Reshaping a nanobody surface against a TonB-family protein

The target is an energy transducer TonB family protein from Acidithiobacillaceae, and the chain used here may be only one domain of it. Proteins of this family help pass energy from the inner membrane of bacteria to transporters in the outer membrane.

Target sequence: MEEQMDQVARAATASPPLPKFENPKGPVADFYIAGWIQKLERIGDLNYPGEMVGQLKVKVVLNPQGNLQRIIMEQSSGNKALDAAAEQIIRLSFPYMPFSKQLAKQTRKIEIPLNMHFLGVRHVSAWH

The binder is a nanobody, a single antibody domain that reaches its target mainly through three variable loops, CDR1, CDR2 and CDR3.

Starting binder sequence: QVQLQESGGGLVQAGGSLRLSCAASGSTFSIYAVGWYRQAPGKEREFVAAINRLGSTNYADSVKGRFTISRDNAKNTVYLQMNSLKPEDTAVYYCAVLRRSFLGTPYWGQGTQVTVSS

Folding the sequences together gives this model.
Amino acid sequence: MEEQMDQVARAATASPPLPKFENPKGPVADFYIAGWIQKLERIGDLNYPGEMVGQLKVKVVLNPQGNLQRIIMEQSSGNKALDAAAEQIIRLSFPYMPFSKQLAKQTRKIEIPLNMHFLGVRHVSAWH
Amino acid sequence: QVQLQESGGGLVQAGGSLRLSCAASGSTFSIYAVGWYRQAPGKEREFVAAINRLGSTNYADSVKGRFTISRDNAKNTVYLQMNSLKPEDTAVYYCAVLRRSFLGTPYWGQGTQVTVSS
Repeated sequence: MEEQMDQVARAATASPPLPKFENPKGPVADFYIAGWIQKLERIGDLNYPGEMVGQLKVKVVLNPQGNLQRIIMEQSSGNKALDAAAEQIIRLSFPYMPFSKQLAKQTRKIEIPLNMHFLGVRHVSAWH
Repeated sequence: QVQLQESGGGLVQAGGSLRLSCAASGSTFSIYAVGWYRQAPGKEREFVAAINRLGSTNYADSVKGRFTISRDNAKNTVYLQMNSLKPEDTAVYYCAVLRRSFLGTPYWGQGTQVTVSS
């Protein structure tokens, strides 16, 4: 009993290696991600960070309710003000729409890697 | 896909001028923000100038007043007019295109060498 309980306690405190997460493949996840990317572009154009120039890489994690779970800074631009402005653009894009029933059956989260490049001029889309 | 070709580099004496061109093929150039970058030996690639679809511009402080970026959408070409050149401007100059506002990886050209002698 005590030896079995000790083994259970060790197993409960041992952290197995975390599995590497990958988004579900296919059109359901692709459409969801593409829709959020389009929203992010509109928000970023409206909240463009002036003449700051730089590149950063982040990973954005969404939950099934369409809320931002976290932003992971993978590569800073080296400019704290630009990094903060980019994170603010991301935060302003939430809440987003919840997962569809079909997507929610496939996953409990979506991870979106972003490569963000700012040239200090707003890229004006020709959507009008 | 967009293919980019820089031209117009060369050797010039300090105080001289050069005009770089960035020509694009395969896709409409008129919807892109376009930037010029440069890289000197042993240094990181650095921003020089950018222009958006409507002609708004941004310049690095080190080139303001000396360099002018412009675009000719009918020729699918962006230019960098470089005046009052200094030895510090010696670098390989690259053009880069962003297909989205601030998202994604730029398309890069092959580069053109600019050498400014004293």

Residues are numbered sequentially along each chain. Structures and effects on binding alike were computed from models, and no experiment has tested them.

The site on the target has two characters. One part is greasy: Ile37, Leu40 and Ile89 from helices, with Leu114, Met116 and Phe118 from strands. The other is polar, with Glu41 and Asp45 on a helix and a loop running from Leu119 through Arg122 and His123 to Ser125. In the starting model, the binder's CDR3 covered the greasy part, with Phe102 set among Leu40, Glu41, Gly44, Ile89, Met116 and Phe118, while CDR2 lay along the loop. Each step below was compared with the reference, meaning the best design so far.

The first step put phenylalanine in place of Arg53 in CDR2 and serine in place of Gly104 in CDR3. Together they were predicted to destabilize the complex severely, so the reference stayed as it was. The side chain of Arg53 had hydrogen-bonded to the target's backbone at Val124 and Ser125, and the backbone of Gly104 had paired with that of Asn115. The model of the variant could not be placed reliably. Phenylalanine has no side-chain group for hydrogen bonding, which may have contributed, but the two edits cannot be separated.

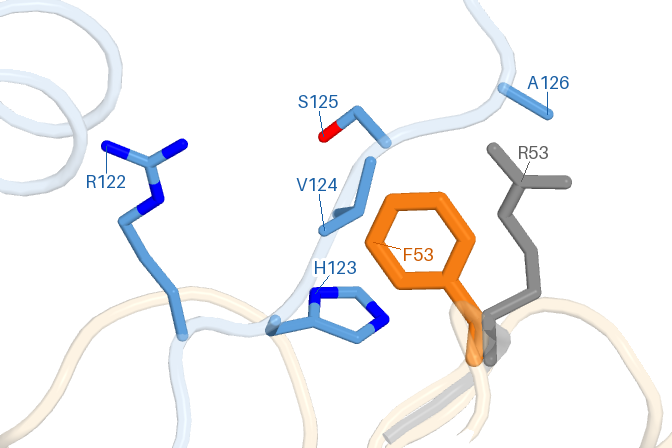
Phenylalanine in place of Arg53, laid onto the earlier design's pose, near target residues Arg122, His123, Val124, Ser125 and Ala126; the old side chain is gray, the new one orange and the target blue. Here and below, any dashes link polar atoms that lie close in one sampled model; some don't hold up in repeat predictions, and the text doesn't count them.

The second step placed arginine in place of Ser56 in CDR2. The predicted effect was neutral, and the reference did not change. Serine had only brushed the target's Val121, and the longer arginine did no more than that in this model, which fits the flat result.

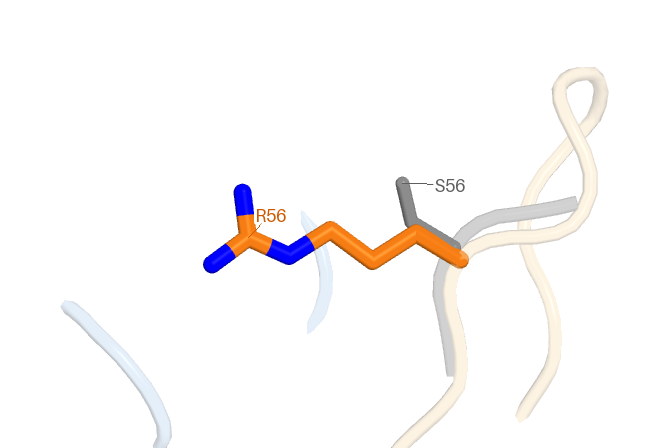
Arginine in place of Ser56, with no target residue close enough to be drawn.

The third step combined arginine in place of Ser56 with aspartate in place of Thr105 in CDR3. The pair came out ahead in the prediction and became the new reference. Arg56 now lay against the target's Arg122, despite their like charges, and Asp105 kept the hydrogen bond to Asn115 that threonine had made. Since arginine alone had been neutral, the gain points toward aspartate, or toward the two acting together. The contacts themselves do not show why aspartate should be better.

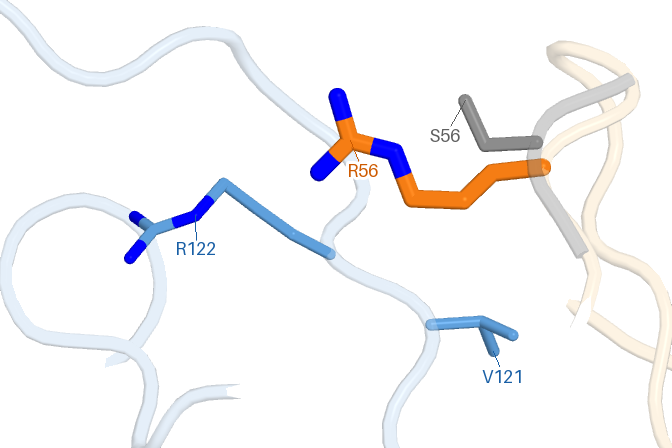
Arginine in place of Ser56, with target residues Val121 and Arg122.

Next came aspartate in place of Tyr32 in CDR1 and isoleucine in place of Phe102 in CDR3. This pair was predicted to weaken binding greatly, and the reference was kept. Tyr32 had rested against His123, which aspartate hardly reached. Phe102 had touched Leu40, Glu41, Gly44, Met116 and Phe118; isoleucine kept Phe118, gained Tyr48 and lost the rest, although its backbone pairing with His117 survived. A smaller side chain without an aromatic ring probably filled the greasy pocket less well, but aspartate may have shared in the loss.

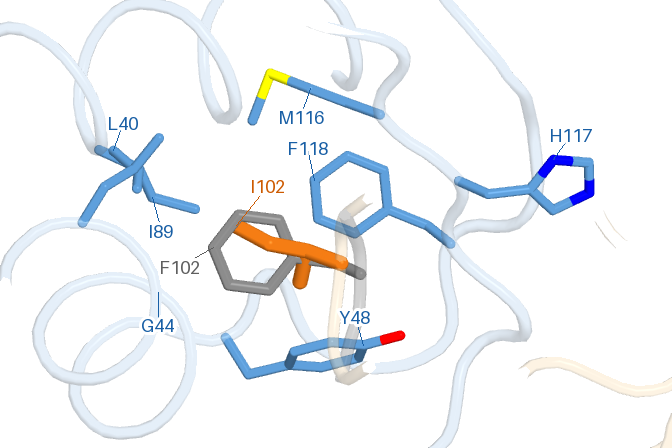
Isoleucine in place of Phe102, among target residues Leu40, Gly44, Tyr48, Ile89, Met116, His117 and Phe118.

The following step put glycine in place of Leu54 in CDR2. It was predicted to be neutral, so the reference stood. Leucine had touched His123 and Val124 only lightly in this model, and glycine, with no side chain to offer, touched nothing steadily. Little contact was there to be lost.

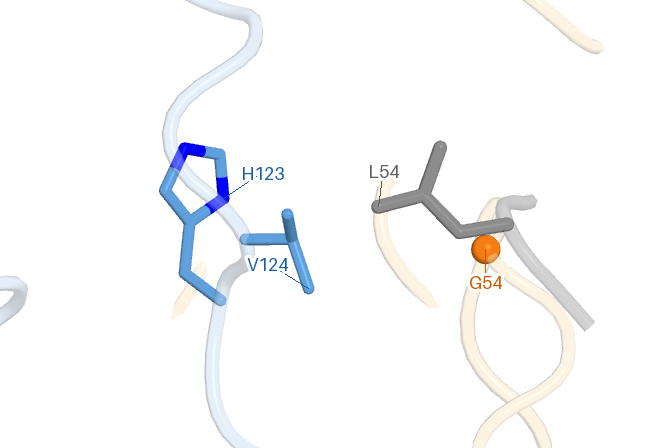
Glycine in place of Leu54, with target residues His123 and Val124.

Then glutamate went in place of Asn58 in CDR2, and serine in place of Asp105 in CDR3. The combination came out far behind in the prediction and was not carried forward. The side chain of Asn58 had hydrogen-bonded to the target's backbone at Glu51 and Leu119. In the variant the whole binder settled elsewhere, with Glu58 against Gly26, Pro27 and Val28 and hydrogen-bonded to Gln102 and Gln106, while Ser105 left Asn115 for Gln38. A negative charge introduced near the target's Glu51 may have disfavored the original placement, though the loss of Asp105 could matter as well.

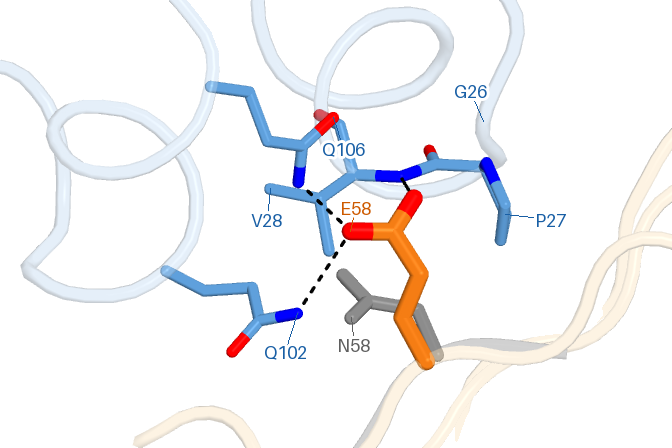
Glutamate in place of Asn58, with the old binder laid onto the new pose, near target residues Gly26, Pro27, Val28, Gln102 and Gln106.

Leucine in place of Ala33, in CDR1, was tried next, on its own. It was predicted to weaken binding, and the reference remained. Alanine had only grazed Leu119 and Val121, whereas leucine pressed against Leu119 and His123. More contact at this spot did not help: the side chain of Asn58 lost its hydrogen bond to the backbone of Glu51, even as Arg53 regained one to the backbone of Val124. The larger side chain may have pushed neighboring contacts out of place.

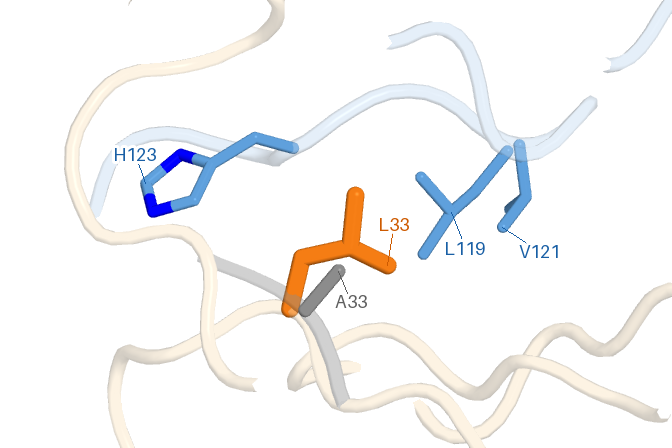
Leucine in place of Ala33, with target residues Leu119, Val121 and His123.

The next step joined isoleucine in place of Phe102 with alanine in place of Pro106, both in CDR3. The predicted effect was strongly negative, and the pair was set aside. Isoleucine held on to Leu40, Gly44 and Phe118 and reached Tyr48, but lost Glu41 and Met116. Alanine hardly met His117, which proline had lain against. Both replacements were smaller, so poorer filling of the surface is a reasonable inference. Isoleucine at 102 had now appeared in two pairs with large predicted losses, which makes it the likelier cause without proving it.

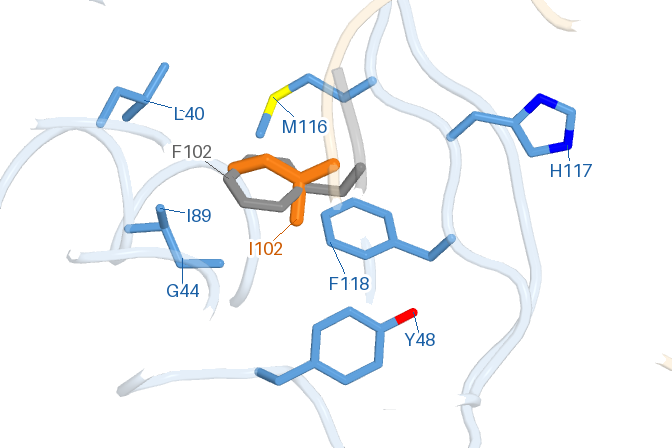
Isoleucine in place of Phe102, among target residues Leu40, Gly44, Tyr48, Ile89, Met116, His117 and Phe118.

Aspartate in place of Asn58 followed as a single edit in CDR2. It was predicted to be highly deleterious, and the reference held. Aspartate is close to asparagine in size but carries a negative charge, and the modeled complex could no longer be placed with confidence. Asparagine's side chain had bonded to the backbone of Glu51 and Leu119, so the new charge near acidic Glu51 is a plausible reason. Here no second edit shares the blame.

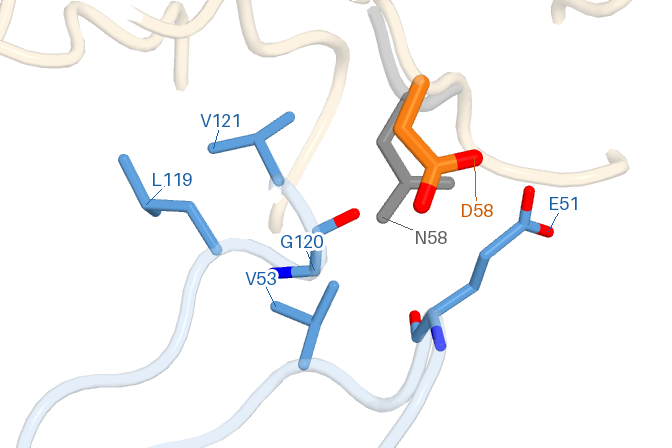
Aspartate in place of Asn58, laid onto the earlier design's pose, near target residues Glu51, Val53, Leu119, Gly120 and Val121.

Tyrosine in place of Arg53 in CDR2 and glutamate in place of Leu103 in CDR3 came next. The pair was predicted to destabilize the complex by a wide margin, leaving the reference in place. Arg53 had been lying against His123, and Leu103 against Leu40 and Glu41. The variant gave no dependable model. Glutamate would bring a negative charge to a spot beside a greasy leucine and the target's own Glu41, which probably hurt, though the part played by tyrosine is unknown.

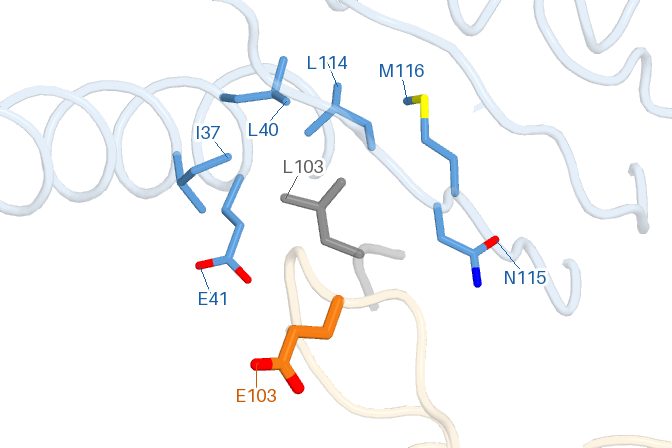
Glutamate in place of Leu103, laid onto the earlier design's pose, near target residues Ile37, Leu40, Glu41, Leu114, Asn115 and Met116.

The step after that put serine in place of Tyr32 in CDR1 and lysine in place of Leu98 in CDR3. This pair was predicted to strengthen binding, and it became the reference. Serine lost most of tyrosine's contact with His123, while lysine stayed against His117 and Leu119 as leucine had. Elsewhere, Asp105 gained a hydrogen bond to Gln55, Asn58 came to rest against Glu51, and Leu103 reached Ile37. Which edit brought the gain is unresolved, and the direct contacts do not explain it.

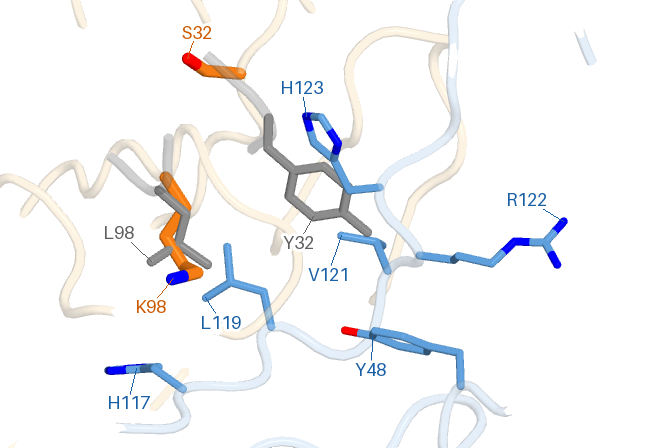
Serine in place of Tyr32 and lysine in place of Leu98, with target residues Tyr48, His117, Leu119, Val121, Arg122 and His123.

Glycine then went in place of both Leu54 in CDR2 and Arg100 in CDR3. The double edit came out far behind in the prediction, and the reference was unchanged. Leu54 had been resting against Val124, and glycine scarcely met it. Arg100 had formed a salt bridge with the target's Glu41, which glycine cannot do. Because glycine at 54 had earlier been neutral alone, the missing salt bridge is the likelier cause, though that earlier test was made on a previous reference.

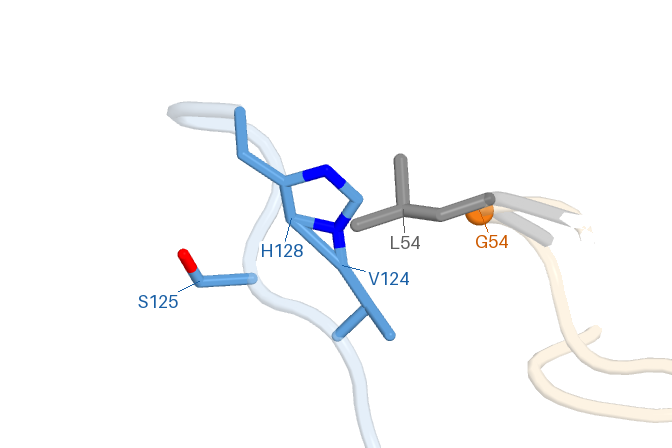
Glycine in place of Leu54, with target residues Val124, Ser125 and His128.

Isoleucine in place of Thr28, in CDR1, was the next edit. It was predicted to be neutral, and the reference was retained. Neither side chain had any steady contact with the target, so a change from polar to greasy had little to act on.

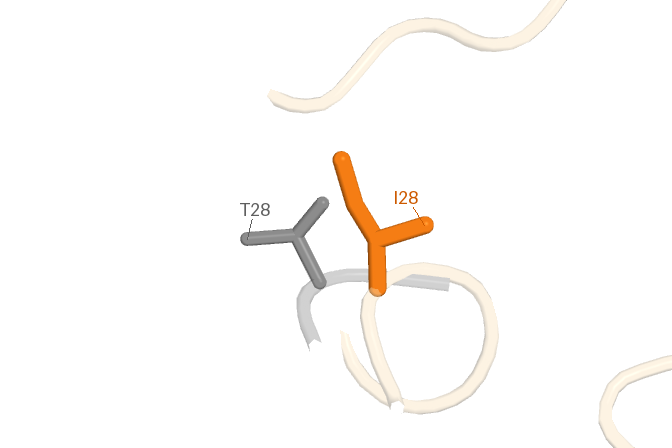
Isoleucine in place of Thr28, with no target residue close enough to be drawn.

Two neighbors in CDR3 changed in the following step: glutamate in place of Gly104 and glycine in place of Asp105. Together they were predicted to weaken binding severely, so neither was kept. The backbone pairing of Gly104 with Asn115 disappeared, as did the hydrogen bonds from Asp105 to Gln55 and Asn115, and Ser101 lost its contact with His123. Glycine has no side chain with which to replace those of aspartate, but the two edits cannot be told apart.

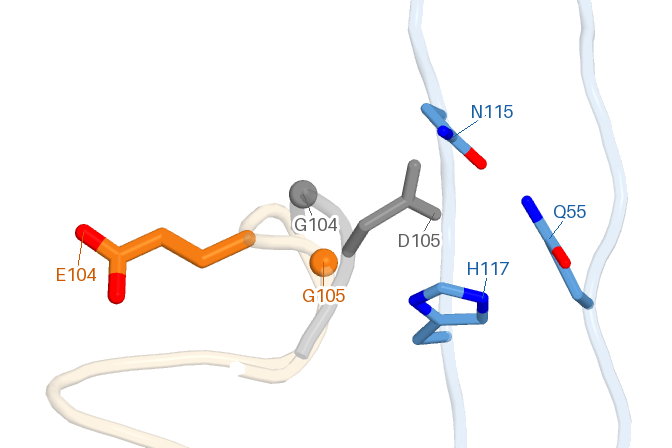
Glutamate in place of Gly104 and glycine in place of Asp105, with target residues Gln55, Asn115 and His117.

The next step set glutamine in place of Phe102 and phenylalanine in place of Gly104, again in CDR3. The predicted effect was strongly negative, and the reference stayed. No trustworthy placement emerged. Glutamine is polar and lacks the aromatic ring that had sat among Leu40, Met116 and Phe118, which probably counted against it; the bulky residue at 104 may have done harm too.

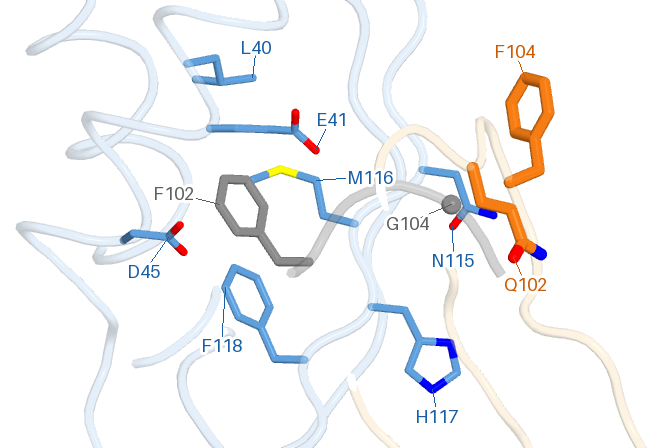
Glutamine in place of Phe102 and phenylalanine in place of Gly104, laid onto the earlier design's pose, near target residues Leu40, Glu41, Asp45, Asn115, Met116, His117 and Phe118.

Tyrosine in place of Ile51 in CDR2 was then paired with arginine in place of Ser101 in CDR3. The pair was predicted to be highly deleterious and was dropped. Ile51 had only skimmed Val121, while Ser101 had hydrogen-bonded to Asp45 and lain against His123. Arginine's positive charge might seem suited to Asp45, yet the model lost its reliable placement. Both new side chains are much larger than the old ones, so crowding is possible, but the contacts cannot settle which mattered.

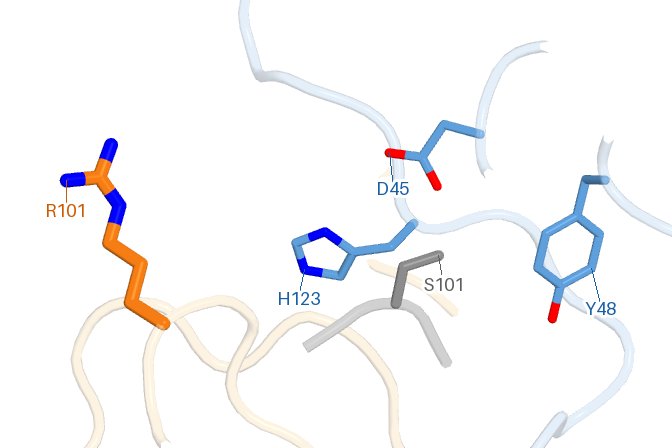
Arginine in place of Ser101, laid onto the earlier design's pose, near target residues Asp45, Tyr48 and His123.

Serine in place of Phe29, in CDR1, was the next single edit. It was predicted to stabilize the complex and was carried forward as the reference. Neither residue touched the target steadily, so any benefit must be indirect. In the new model the side chain of Asn52 hydrogen-bonded to the backbone of Val121, Leu54 met His123 and Arg56 lay against Arg122, while Ala50 lost Val121. Why the edit should cause these shifts is not evident from the contacts.

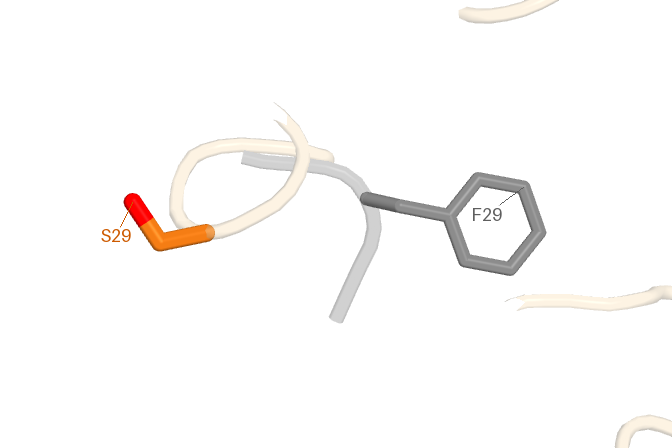
Serine in place of Phe29, with the old binder laid onto the new pose and no target residue close enough to be drawn.

Another step put serine in place of Arg56 in CDR2 and glycine in place of Arg100 in CDR3. The pair came out behind in the prediction, and the reference was kept. The side chain of Arg56 had hydrogen-bonded to the backbone of Arg122 and Val124, whereas serine only brushed Val121. Glycine again gave up the salt bridge with Glu41. Hydrogen bonds from Ser32 to His123 and from Asn52 to the backbone of Val121 were lost as well. Two charged, long-reaching side chains were removed at once, so the loss cannot be divided between them.

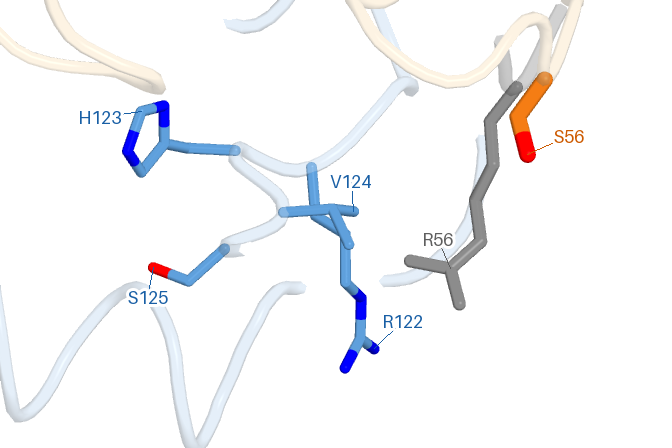
Serine in place of Arg56, with target residues Arg122, His123, Val124 and Ser125.

With every edit tried, the best design was the one that took up serine in place of Phe29. It differs from the start by that edit and four others: serine in place of Tyr32, arginine in place of Ser56, lysine in place of Leu98 and aspartate in place of Thr105. Overall it was predicted to bind far better than the starting design, with a confidently modeled interface.

Best design sequence: QVQLQESGGGLVQAGGSLRLSCAASGSTSSISAVGWYRQAPGKEREFVAAINRLGRTNYADSVKGRFTISRDNAKNTVYLQMNSLKPEDTAVYYCAVKRRSFLGDPYWGQGTQVTVSS

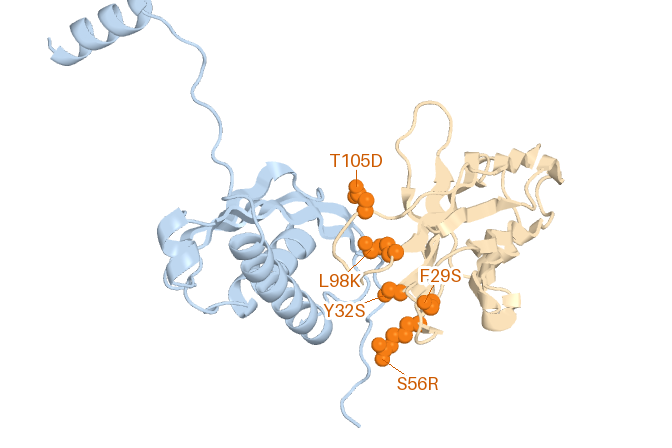
The whole final complex, with the target in pale blue, the binder in pale orange and the side chains that differ from the start as orange spheres.

What the predictions favor for this target is a CDR3 that fills the greasy part of the site and a CDR2 that bonds along the neighboring loop. At 102 they favor phenylalanine among Leu40, Met116 and Phe118; isoleucine and glutamine both fared badly there, though always beside another edit. Leucine at 103 suits the same region, and an acid there is best avoided. Position 104 is best left as glycine, since serine, glutamate and phenylalanine each appeared in pairs with large predicted losses. Aspartate at 105 looks useful for bonding to Gln55 and Asn115, and arginine at 100 for its salt bridge with Glu41, though neither was tested entirely alone.

In CDR2, asparagine at 58 has the clearest support: it should stay neutral and able to hydrogen-bond, because aspartate alone was enough for a large predicted loss. Arginine at 56 can bond to the loop's backbone, but it was neutral by itself when first tried. Position 54 tolerated glycine alone, and the need for arginine at 53 remains uncertain. In CDR1, a small residue at 33 is favored over leucine, and serine at 29 helped without touching the target. Serine at 32 and lysine at 98 were favored only as a pair. The broad cautions are to avoid acids near Glu41 and Glu51, to avoid shrinking or polar replacements in the greasy pocket, and not to assume that a larger side chain means a better fit.